Target, a putative redox protein from Bacteroidota: MPIMQVTRTEGDYGFTATDANNHSLRMDIPVDKGGLGNGFRPMQVLLAGLGGCSAVDVVSILKKQRQDLQDISISVDGEREPGKEPSLWQNASLVFELKGNIDEVKAYRAVELSIDKYCSVAETLRQAGAKLEWKVVVNGKTVTV

Starting design, an 80-residue minibinder: GRYRPFSEEELDRLRRIFQDPVFRRLAREAAASGRGAEDRAMEVLFIMFMDDDDEVDEDEFKAMVRENPEVMARVLAALQ

Computed backbone of the complex, before any changes:
């Protein structure tokens, strides 16, 4: 059984990715490119994976350090290589917004270790040439160390 | 000592962390930032070491490191 099954489910380019446990993800392309716009663009899914993978690490690390993380939200943006085909992610930027009773230095360290050591998606994109940068915001305050 | 010794499996894990490029970079950055470098390096070491049961907290871990001359010497070496 494959880890993922990707099947056309709508229009010319609307695809649904599923697994054996009935998780699903919709993909499509923009209307001006001939799609219906009813799902994430395939390259966008890589950025969603970057956010999700790094978030799991941050949660795990802060739990190990007995920090009271109540909420986590990550904004992920990126820029494609200009003028290239195929066009890879040239860079990506993440803003980690954390709420809770959390030591700011521990929060900064958790994100740093996730992006630099533990996040497999980050390492995959980095090895493909992407430059990754990030910021940490704790309870509305940008953390610098 | 006051705290249990590291097992051989734990010592092997620590030795691998001391050779990890991310640990070495973060320890050098801690050294460059001045006071508190030892404590910051040990915090990074703790995070990278604890990957299962979290029964040993950060303060206990740092104390276990200080009671082990080999491990403590490697922490100090990483700061140079």
């Amino acid at each position: 059984m494959p880890i993922m099954q990707v099947t056309r489910t709508e229009g010319d380019y609307g695809f649904t990715a599923t697994d054996a446990n009935n998780h699903s993800l919709r993909m499509d392309i923009p209307v001006d490119k001939g799609g219906l716009g009813n799902g994430f663009r395939p390259m966008q899914v890589l950025l969603a994976g970057l956010g999700g993978c790094s978030a799991v690490d941050v949660v795990s690390i802060l739990k190990k350090q007995r920090q009271d993380l109540q909420d986590i939200s990550i904004s992920v943006d990126g820029e494609r290589e200009p003028g290239k085909e195929p066009s890879l992610w040239q860079n990506a930027s993440l803003v980690f917004e954390l709420k809770g009773n959390i030591d700011e230095v521990k929060a900064y360290r958790a994100v740093e270790l996730s992006i630099d050591k533990y996040c497999s998606v980050a390492e995959t994109l980095r090895q493909a040439g992407a430059k990754l940068e990030w910021k940490v915001v704790v309870n509305g305050k940008t953390v610098t160390v | 000592g006051r705290y249990r010794p590291f097992s051989e499996e734990e010592l092997d894990r620590l030795r691998r962390i001391f050779q990890d490029p991310v640990f070495r970079r973060l320890a050098r950055e801690a050294a460059a930032s001045g006071r508190g470098a030892e404590d910051r390096a040990m915090e990074v070491l703790f995070i990278m070491f604890m990957d299962d049961d979290d029964e040993v907290d950060e303060d206990e871990f740092k104390a276990m490191v200080r009671e082990n001359p080999e491990v403590m010497a490697r922490v100090l070496a990483a700061l140079q």

The site is a mostly helical patch of the target, where hydrophobic Ile61 and Leu113 lie among polar and charged residues such as Lys64, Gln65, Lys106, Glu112, Asp116 and Lys117. The binder meets it mainly through helices 2 and 3. Every structure and effect here comes from computational prediction, without experimental confirmation. Each mutant is compared with the parent, the best design up to that point.

## Leu26 and Met50

Problem: What does L26I+M50T do, in binder helices 2 and 3?

Solution: The pair is expected to help, and becomes the parent. Ile26 keeps leucine's packing on the target's Glu112 and Leu113 and adds Arg109, while Thr50 retains the backbone hydrogen bond to target Lys64. Binder Arg25 gains a salt bridge to Glu112, and binder Ile47 a backbone hydrogen bond to Lys64. Neither mutation can be credited alone.

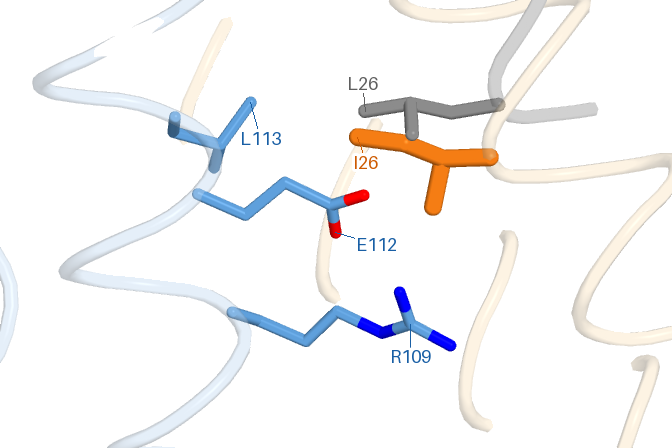
L26I beside target Arg109, Glu112 and Leu113, with the old side chain gray, the new one orange and target residues blue. In every panel, a dashed line is a polar contact in that particular model; a bond that most other predictions lack is treated as absent in the text.

## Met72

Problem: Does M72L, in helix 5, make a difference?

Solution: It is expected to hurt. Met72 has no stable contact with the target, yet the mutant has no reliable docked position. Interface contacts don't explain this.

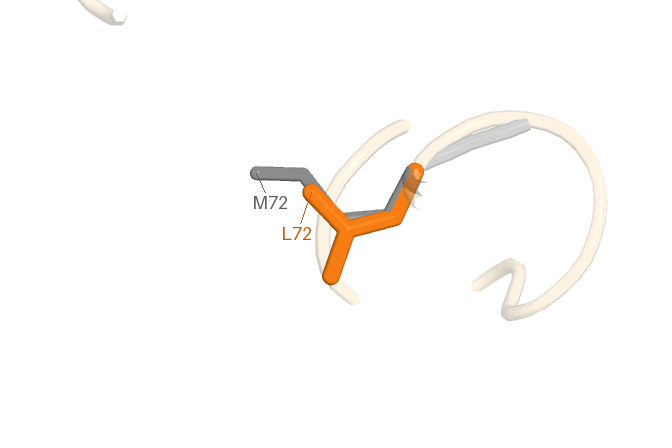
M72L overlaid on the parent's pose, with no target residue near enough to draw.

## Arginine at 43

Problem: How does E43R fare in helix 3?

Solution: It is expected to hurt badly. Glu43 only grazes the target's Gln65 and Lys106, but with arginine the binder cannot be placed confidently. A positive charge near Lys106 is a plausible cause.

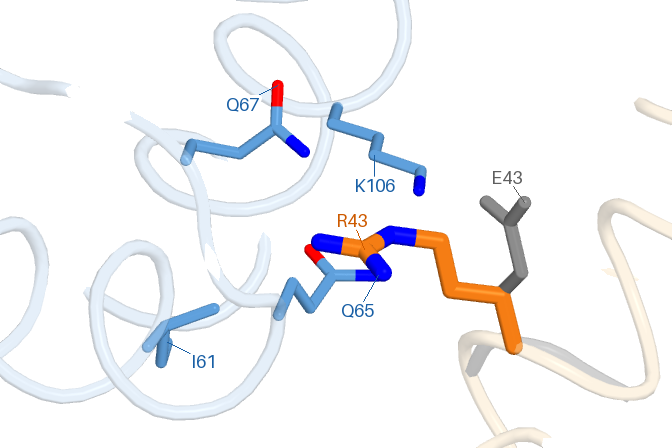
E43R overlaid on the parent's pose, near target Gln65 and Lys106.

## Arg40

Problem: What about the opposite charge reversal, R40D, in the same helix?

Solution: This one is expected to help, and is carried forward. Arg40 packs on target Val105 but sits near the like-charged target Arg109. Asp40 forms a salt bridge with Arg109, apparently turning repulsion into attraction.

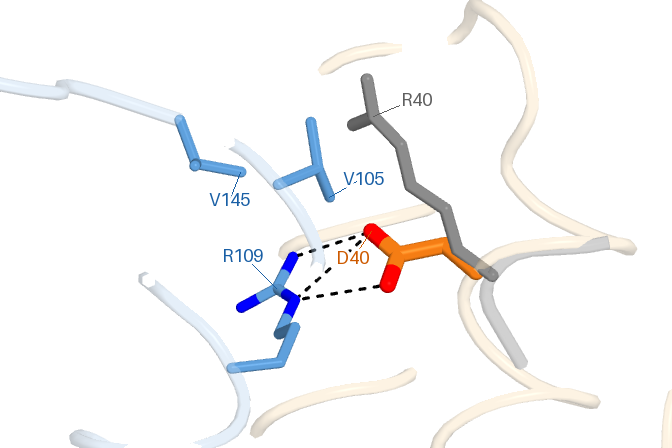
R40D with target Val105, Arg109 and Val145.

## Met48 and Glu58

Problem: What follows from M48Y+E58L, in helices 3 and 4?

Solution: The combination is expected to hurt severely. Tyr48 packs on target Leu113 and Lys117 as methionine does, but Leu58 cannot make glutamate's hydrogen bond to target Gln65 or its salt bridge to Lys106. Binder Phe46 also leaves target Lys64. The lost polar bonds are suspects, though tyrosine may share the blame.

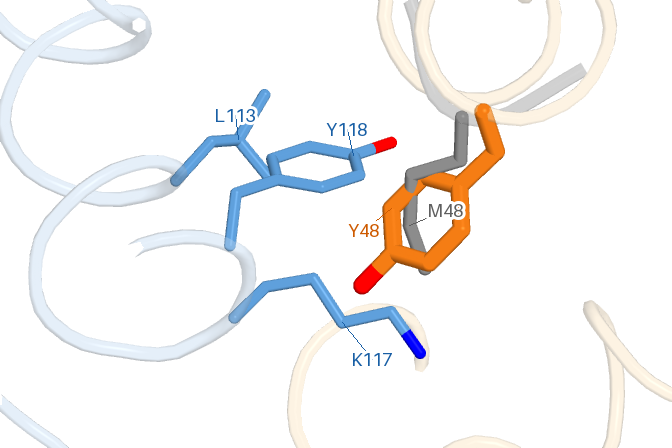
M48Y with target Leu113, Lys117 and Tyr118.

## Tyrosine at 47

Problem: What is the effect of I47Y, in helix 3?

Solution: Tyrosine is expected to hurt. Ile47 nestles against the target's Ile61, Gln65 and Leu113. Tyr47 keeps Ile61 but trades the others for Lys64 and Tyr118, and loses the backbone hydrogen bond to Lys64. Binder Asp52 gains a salt bridge to Lys64, while binder Phe46, Met48 and Thr50 all lose contacts. The ring seems too large for this spot.

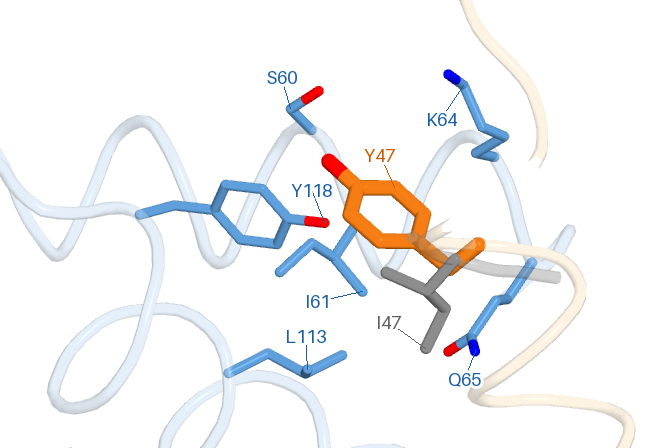
I47Y among target Ile61, Lys64, Gln65, Leu113 and Tyr118.

## Phe46

Problem: And F46Y, one position earlier?

Solution: No real change is expected, so the parent stays. Both rings rest on target Lys64, and the extra hydroxyl finds no new partner.

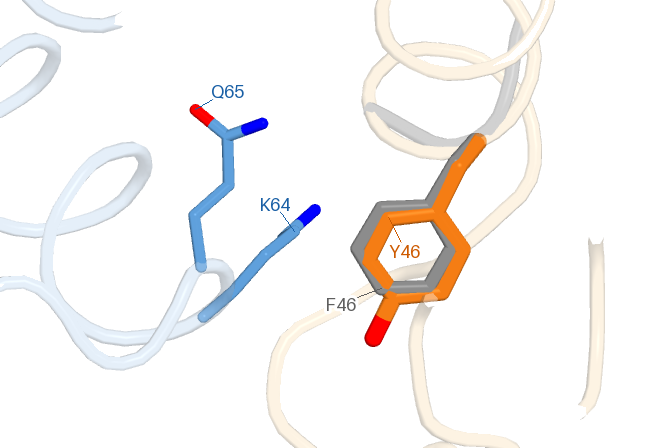
F46Y beside target Lys64 and Gln65.

## Ile26 and Asp52

Problem: How does I26Y+D52Y do, in helix 2 and the loop after helix 3?

Solution: It is expected to hurt a great deal. Tyr26 gains a hydrogen bond to target Asp116 but stops packing on Arg109. Tyr52 gives up aspartate's hydrogen bond to target Ser60 and merely brushes Lys64. Although binder Glu43 gains polar contacts, binder Asp20, Val22 and Arg25 each lose one. Bulk at 26 may unseat helix 2, but the two mutations aren't separated.

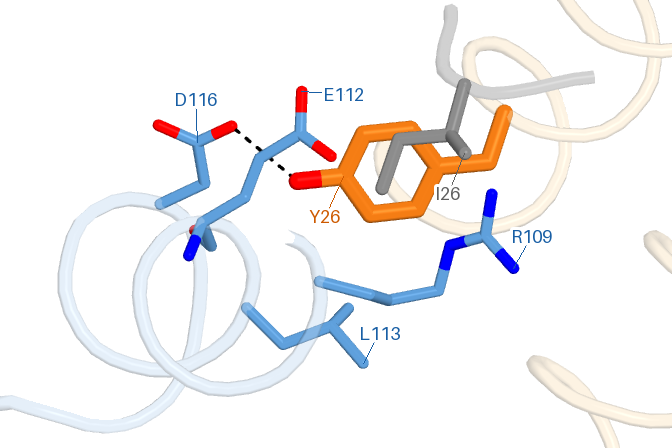
I26Y with target Arg109, Glu112, Leu113 and Asp116.

## Lysine at 43

Problem: What does E43K do in helix 3?

Solution: Lysine is expected to hurt badly. In this parent Glu43 forms a salt bridge with target Lys106, and the mutant finds no dependable pose. As with arginine, repulsion from Lys106 is the likely reason.

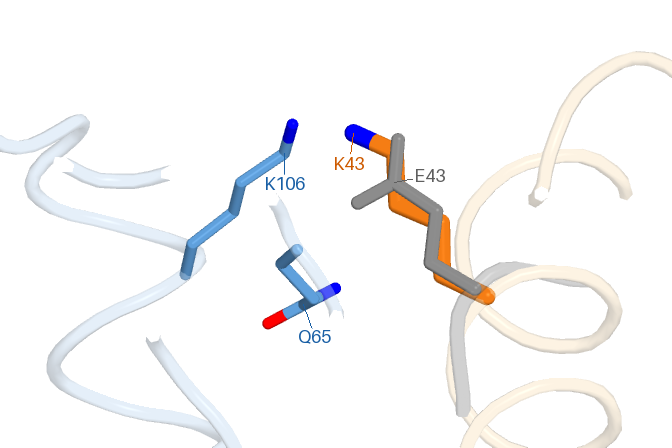
E43K near target Gln65 and Lys106.

## Asp51

Problem: What happens with D51R, in the loop after helix 3?

Solution: The mutation is expected to help, giving a new parent. Asp51 hardly reaches target Lys64, whereas the longer Arg51 forms a salt bridge with target Asp57 and packs on Tyr118. These gains may outweigh the loss of binder Ile47's backbone hydrogen bond to Lys64 and binder Met48's packing on target Lys117.

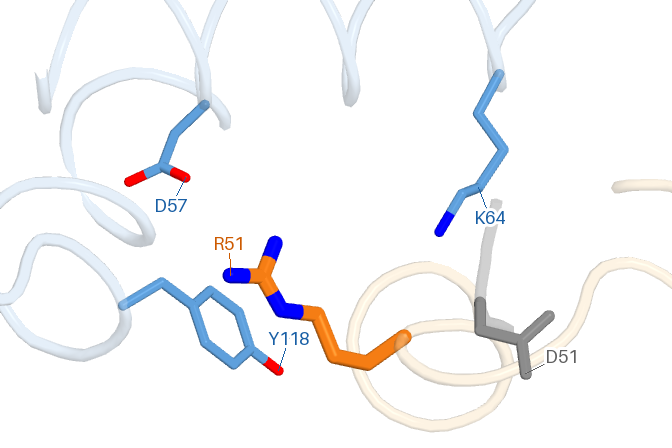
D51R with target Asp57, Lys64 and Tyr118.

## Valine at 47

Problem: How does I47V fare in helix 3?

Solution: Valine is expected to help, and joins the parent. Though one carbon smaller, it still packs on the target's Ile61, Gln65 and Leu113, and binder Phe46 now reaches Gln65 too. Taken with the tyrosine result, this suggests a tight space where a compact side chain lets the helix settle.

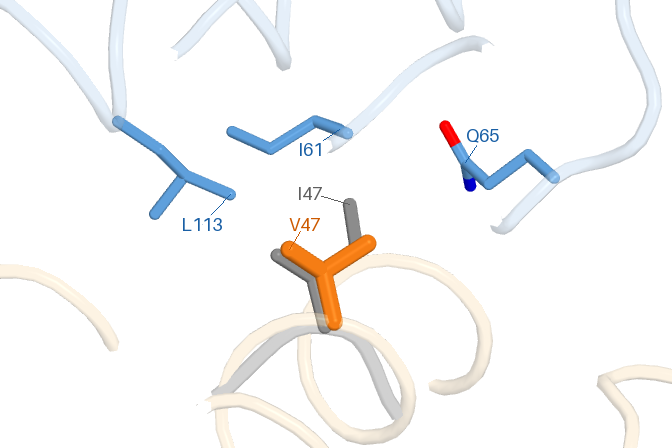
I47V against target Ile61, Gln65 and Leu113.

## Glu43 and Val44

Problem: What comes of E43S+V44T, neighbors in helix 3?

Solution: Together they are expected to hurt severely, leaving no trustworthy pose. In the parent, Glu43 only skims target Gln65 and Lys106, while Val44 packs on Arg109 and Leu113. Threonine has roughly valine's shape but would put a hydroxyl in that packing. This mutant alone cannot assign the blame.

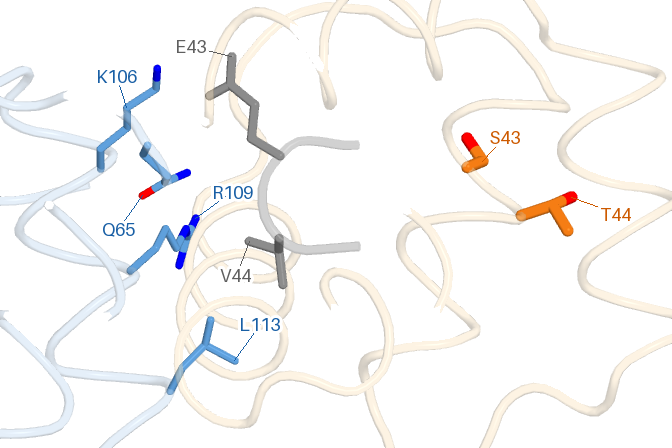
E43S+V44T overlaid on the parent's pose, near target Gln65, Lys106, Arg109 and Leu113.

## Ser33 and Glu38

Problem: Does S33A+E38L, in helices 2 and 3, change anything?

Solution: It is expected to be about neutral, and is not kept. Ala33 packs on target Val145, which serine only grazes, and binder Asp57 picks up target Arg66. Position 38 has no lasting contact either way. The added contacts appear too peripheral to matter.

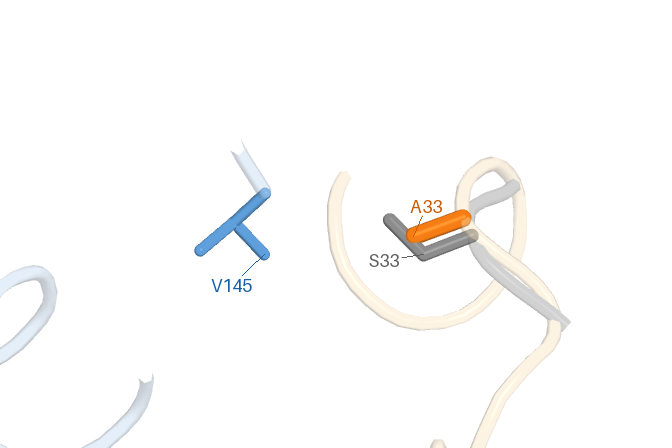
S33A beside target Val145.

## Serine at 43

Problem: What does E43S do by itself?

Solution: Little difference is expected, and the parent stands. Like glutamate, serine scarcely meets target Gln65 and Lys106. Binder Val47 gains a backbone hydrogen bond to target Lys64, while binder Thr50 stops packing there and Arg51 loses its contacts, so those may not be essential. The harm from E43S+V44T therefore points to Thr44, alone or in combination.

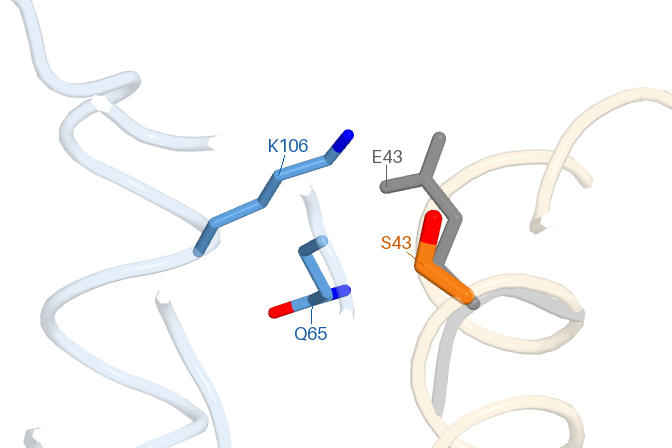
E43S near target Gln65 and Lys106.

## Asp52

Problem: What about D52H, in the loop after helix 3?

Solution: It is expected to leave things much as they are, and is dropped. In this parent, neither side chain holds a contact with the target.

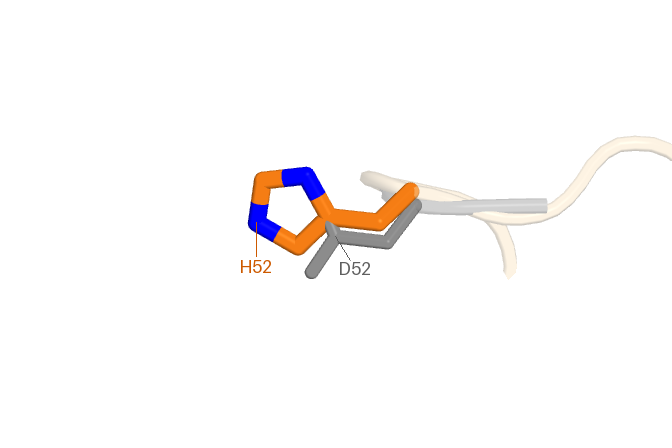
D52H, with no target residue near enough to draw.

## Arg16

Problem: How does R16E, in helix 1, play out?

Solution: It is expected to hurt greatly. Arg16 has no regular target contact, while Glu16 packs on target Lys64 and forms a salt bridge with Arg66. The binder docks differently, however, so these contacts belong to another, less favored arrangement.

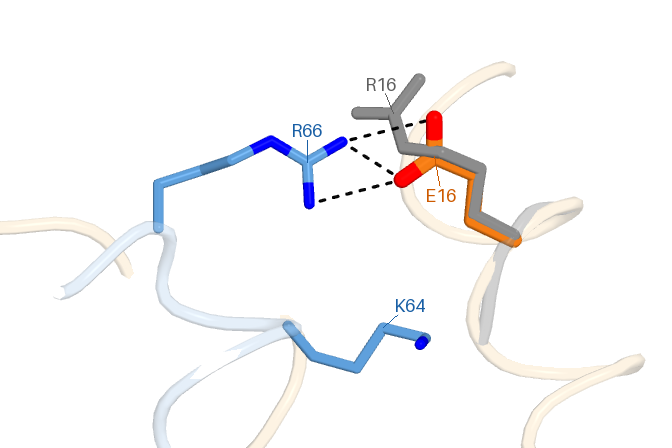
R16E near target Lys64 and Arg66, with the parent overlaid on the new pose.

## Val44

Problem: What is the effect of V44R, in helix 3?

Solution: Arginine is expected to hurt badly. It keeps valine's contact with target Arg109 but loses Leu113. Binder Phe46 leaves target Gln65, and binder Glu58 loses its bonds to Gln65 and Lys106. Along with the threonine mutant, this suggests that position 44 needs a nonpolar side chain.

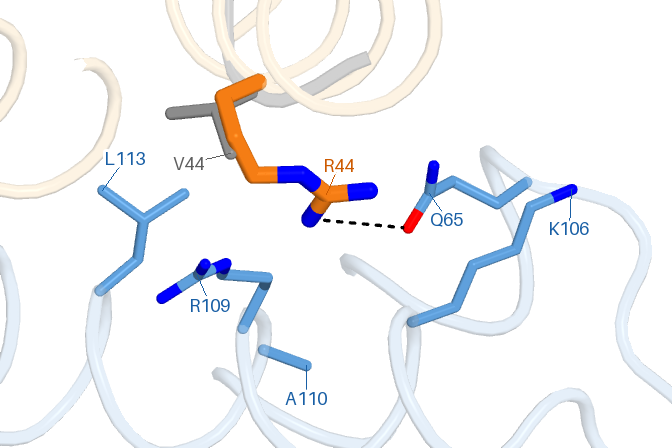
V44R with target Gln65, Lys106, Arg109 and Leu113.

## Ala30

Problem: What does A30L do in helix 2?

Solution: Leucine is expected to hurt. It makes only the same glancing contact with target Arg109 as alanine, and binder Asp40 loses its salt bridge to that arginine. The added bulk may disturb the pairing.

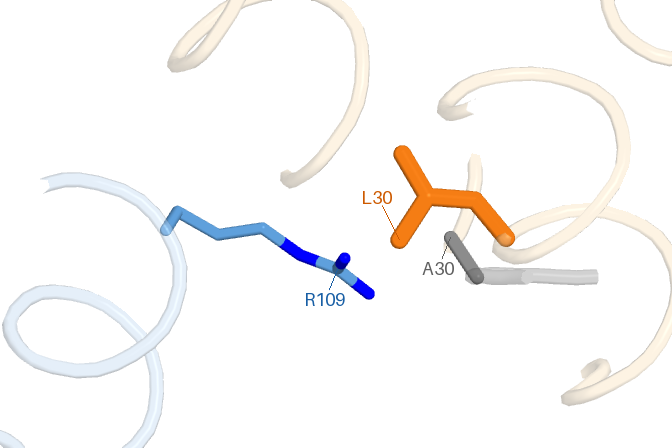
A30L beside target Arg109.

## Glu43 and Met48

Problem: How does E43D+M48E fare in helix 3?

Solution: The pair is expected to hurt. Asp43, like glutamate, hardly engages target Gln65 and Lys106. Glu48 keeps methionine's contact with target Leu113 and adds packing and a salt bridge with Lys117, plus a hydrogen bond to Tyr118. Binder Glu58 loses its hydrogen bond to Gln65. Placing a charge against Leu113 may cost more than the new bonds repay, though neither mutation is tested alone.

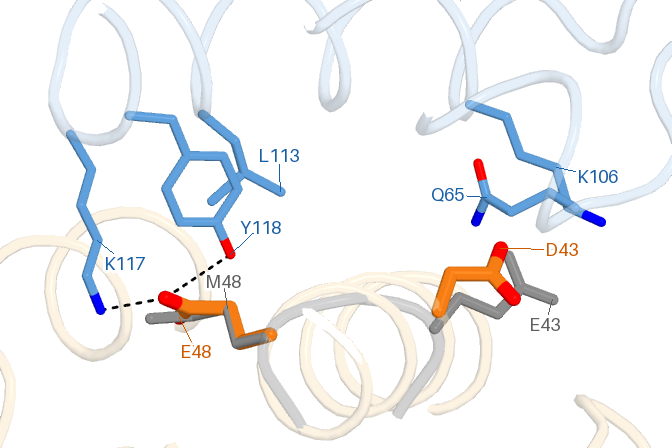
E43D+M48E with target Gln65, Lys106, Leu113, Lys117 and Tyr118.

## The resulting design

The best design carries L26I+R40D+I47V+M50T+D51R. It is predicted to be far better than the start, with a confidently modelled interface.

Final sequence: GRYRPFSEEELDRLRRIFQDPVFRRIAREAAASGRGAEDDAMEVLFVMFTRDDDEVDEDEFKAMVRENPEVMARVLAALQ

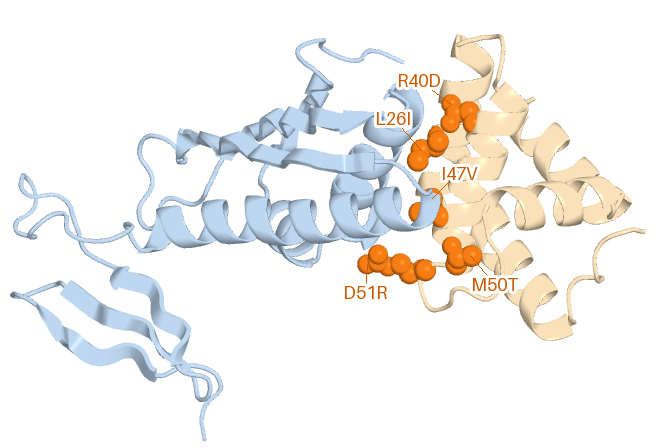
The final complex, with the target pale blue, the binder pale orange and the changed side chains as orange spheres.

## What this target wants

The predictions favor nonpolar side chains of modest size around target Leu113: binder Ile26, Val44, Val47 and Met48, with Val47 also covering target Ile61. Alongside them, binder Val22 packs on target Asp116 and Lys117, while binder Phe46 (or tyrosine) and Thr50 meet target Lys64.

Around this core, they favor complementary charges. Binder Asp40 and Glu29 pair with target Arg109, binder Glu58 with Lys106, and binder Asp20 with Lys117. Binder Asp57 meets target Arg66. Positive charges serve at binder Arg25, facing Glu112 and Asp116, and at Arg51, facing target Asp57.

The predictions disfavor a positive charge at binder position 43, polar side chains at 44, and extra bulk at 30 or 47. Tyrosine at 26, tyrosine or glutamate at 48, and leucine at 58 are doubtful, though seen only in double mutants. Binder Arg16 and Met72 are best left in place despite lying off the interface, and a new salt bridge is no guarantee of a predicted gain.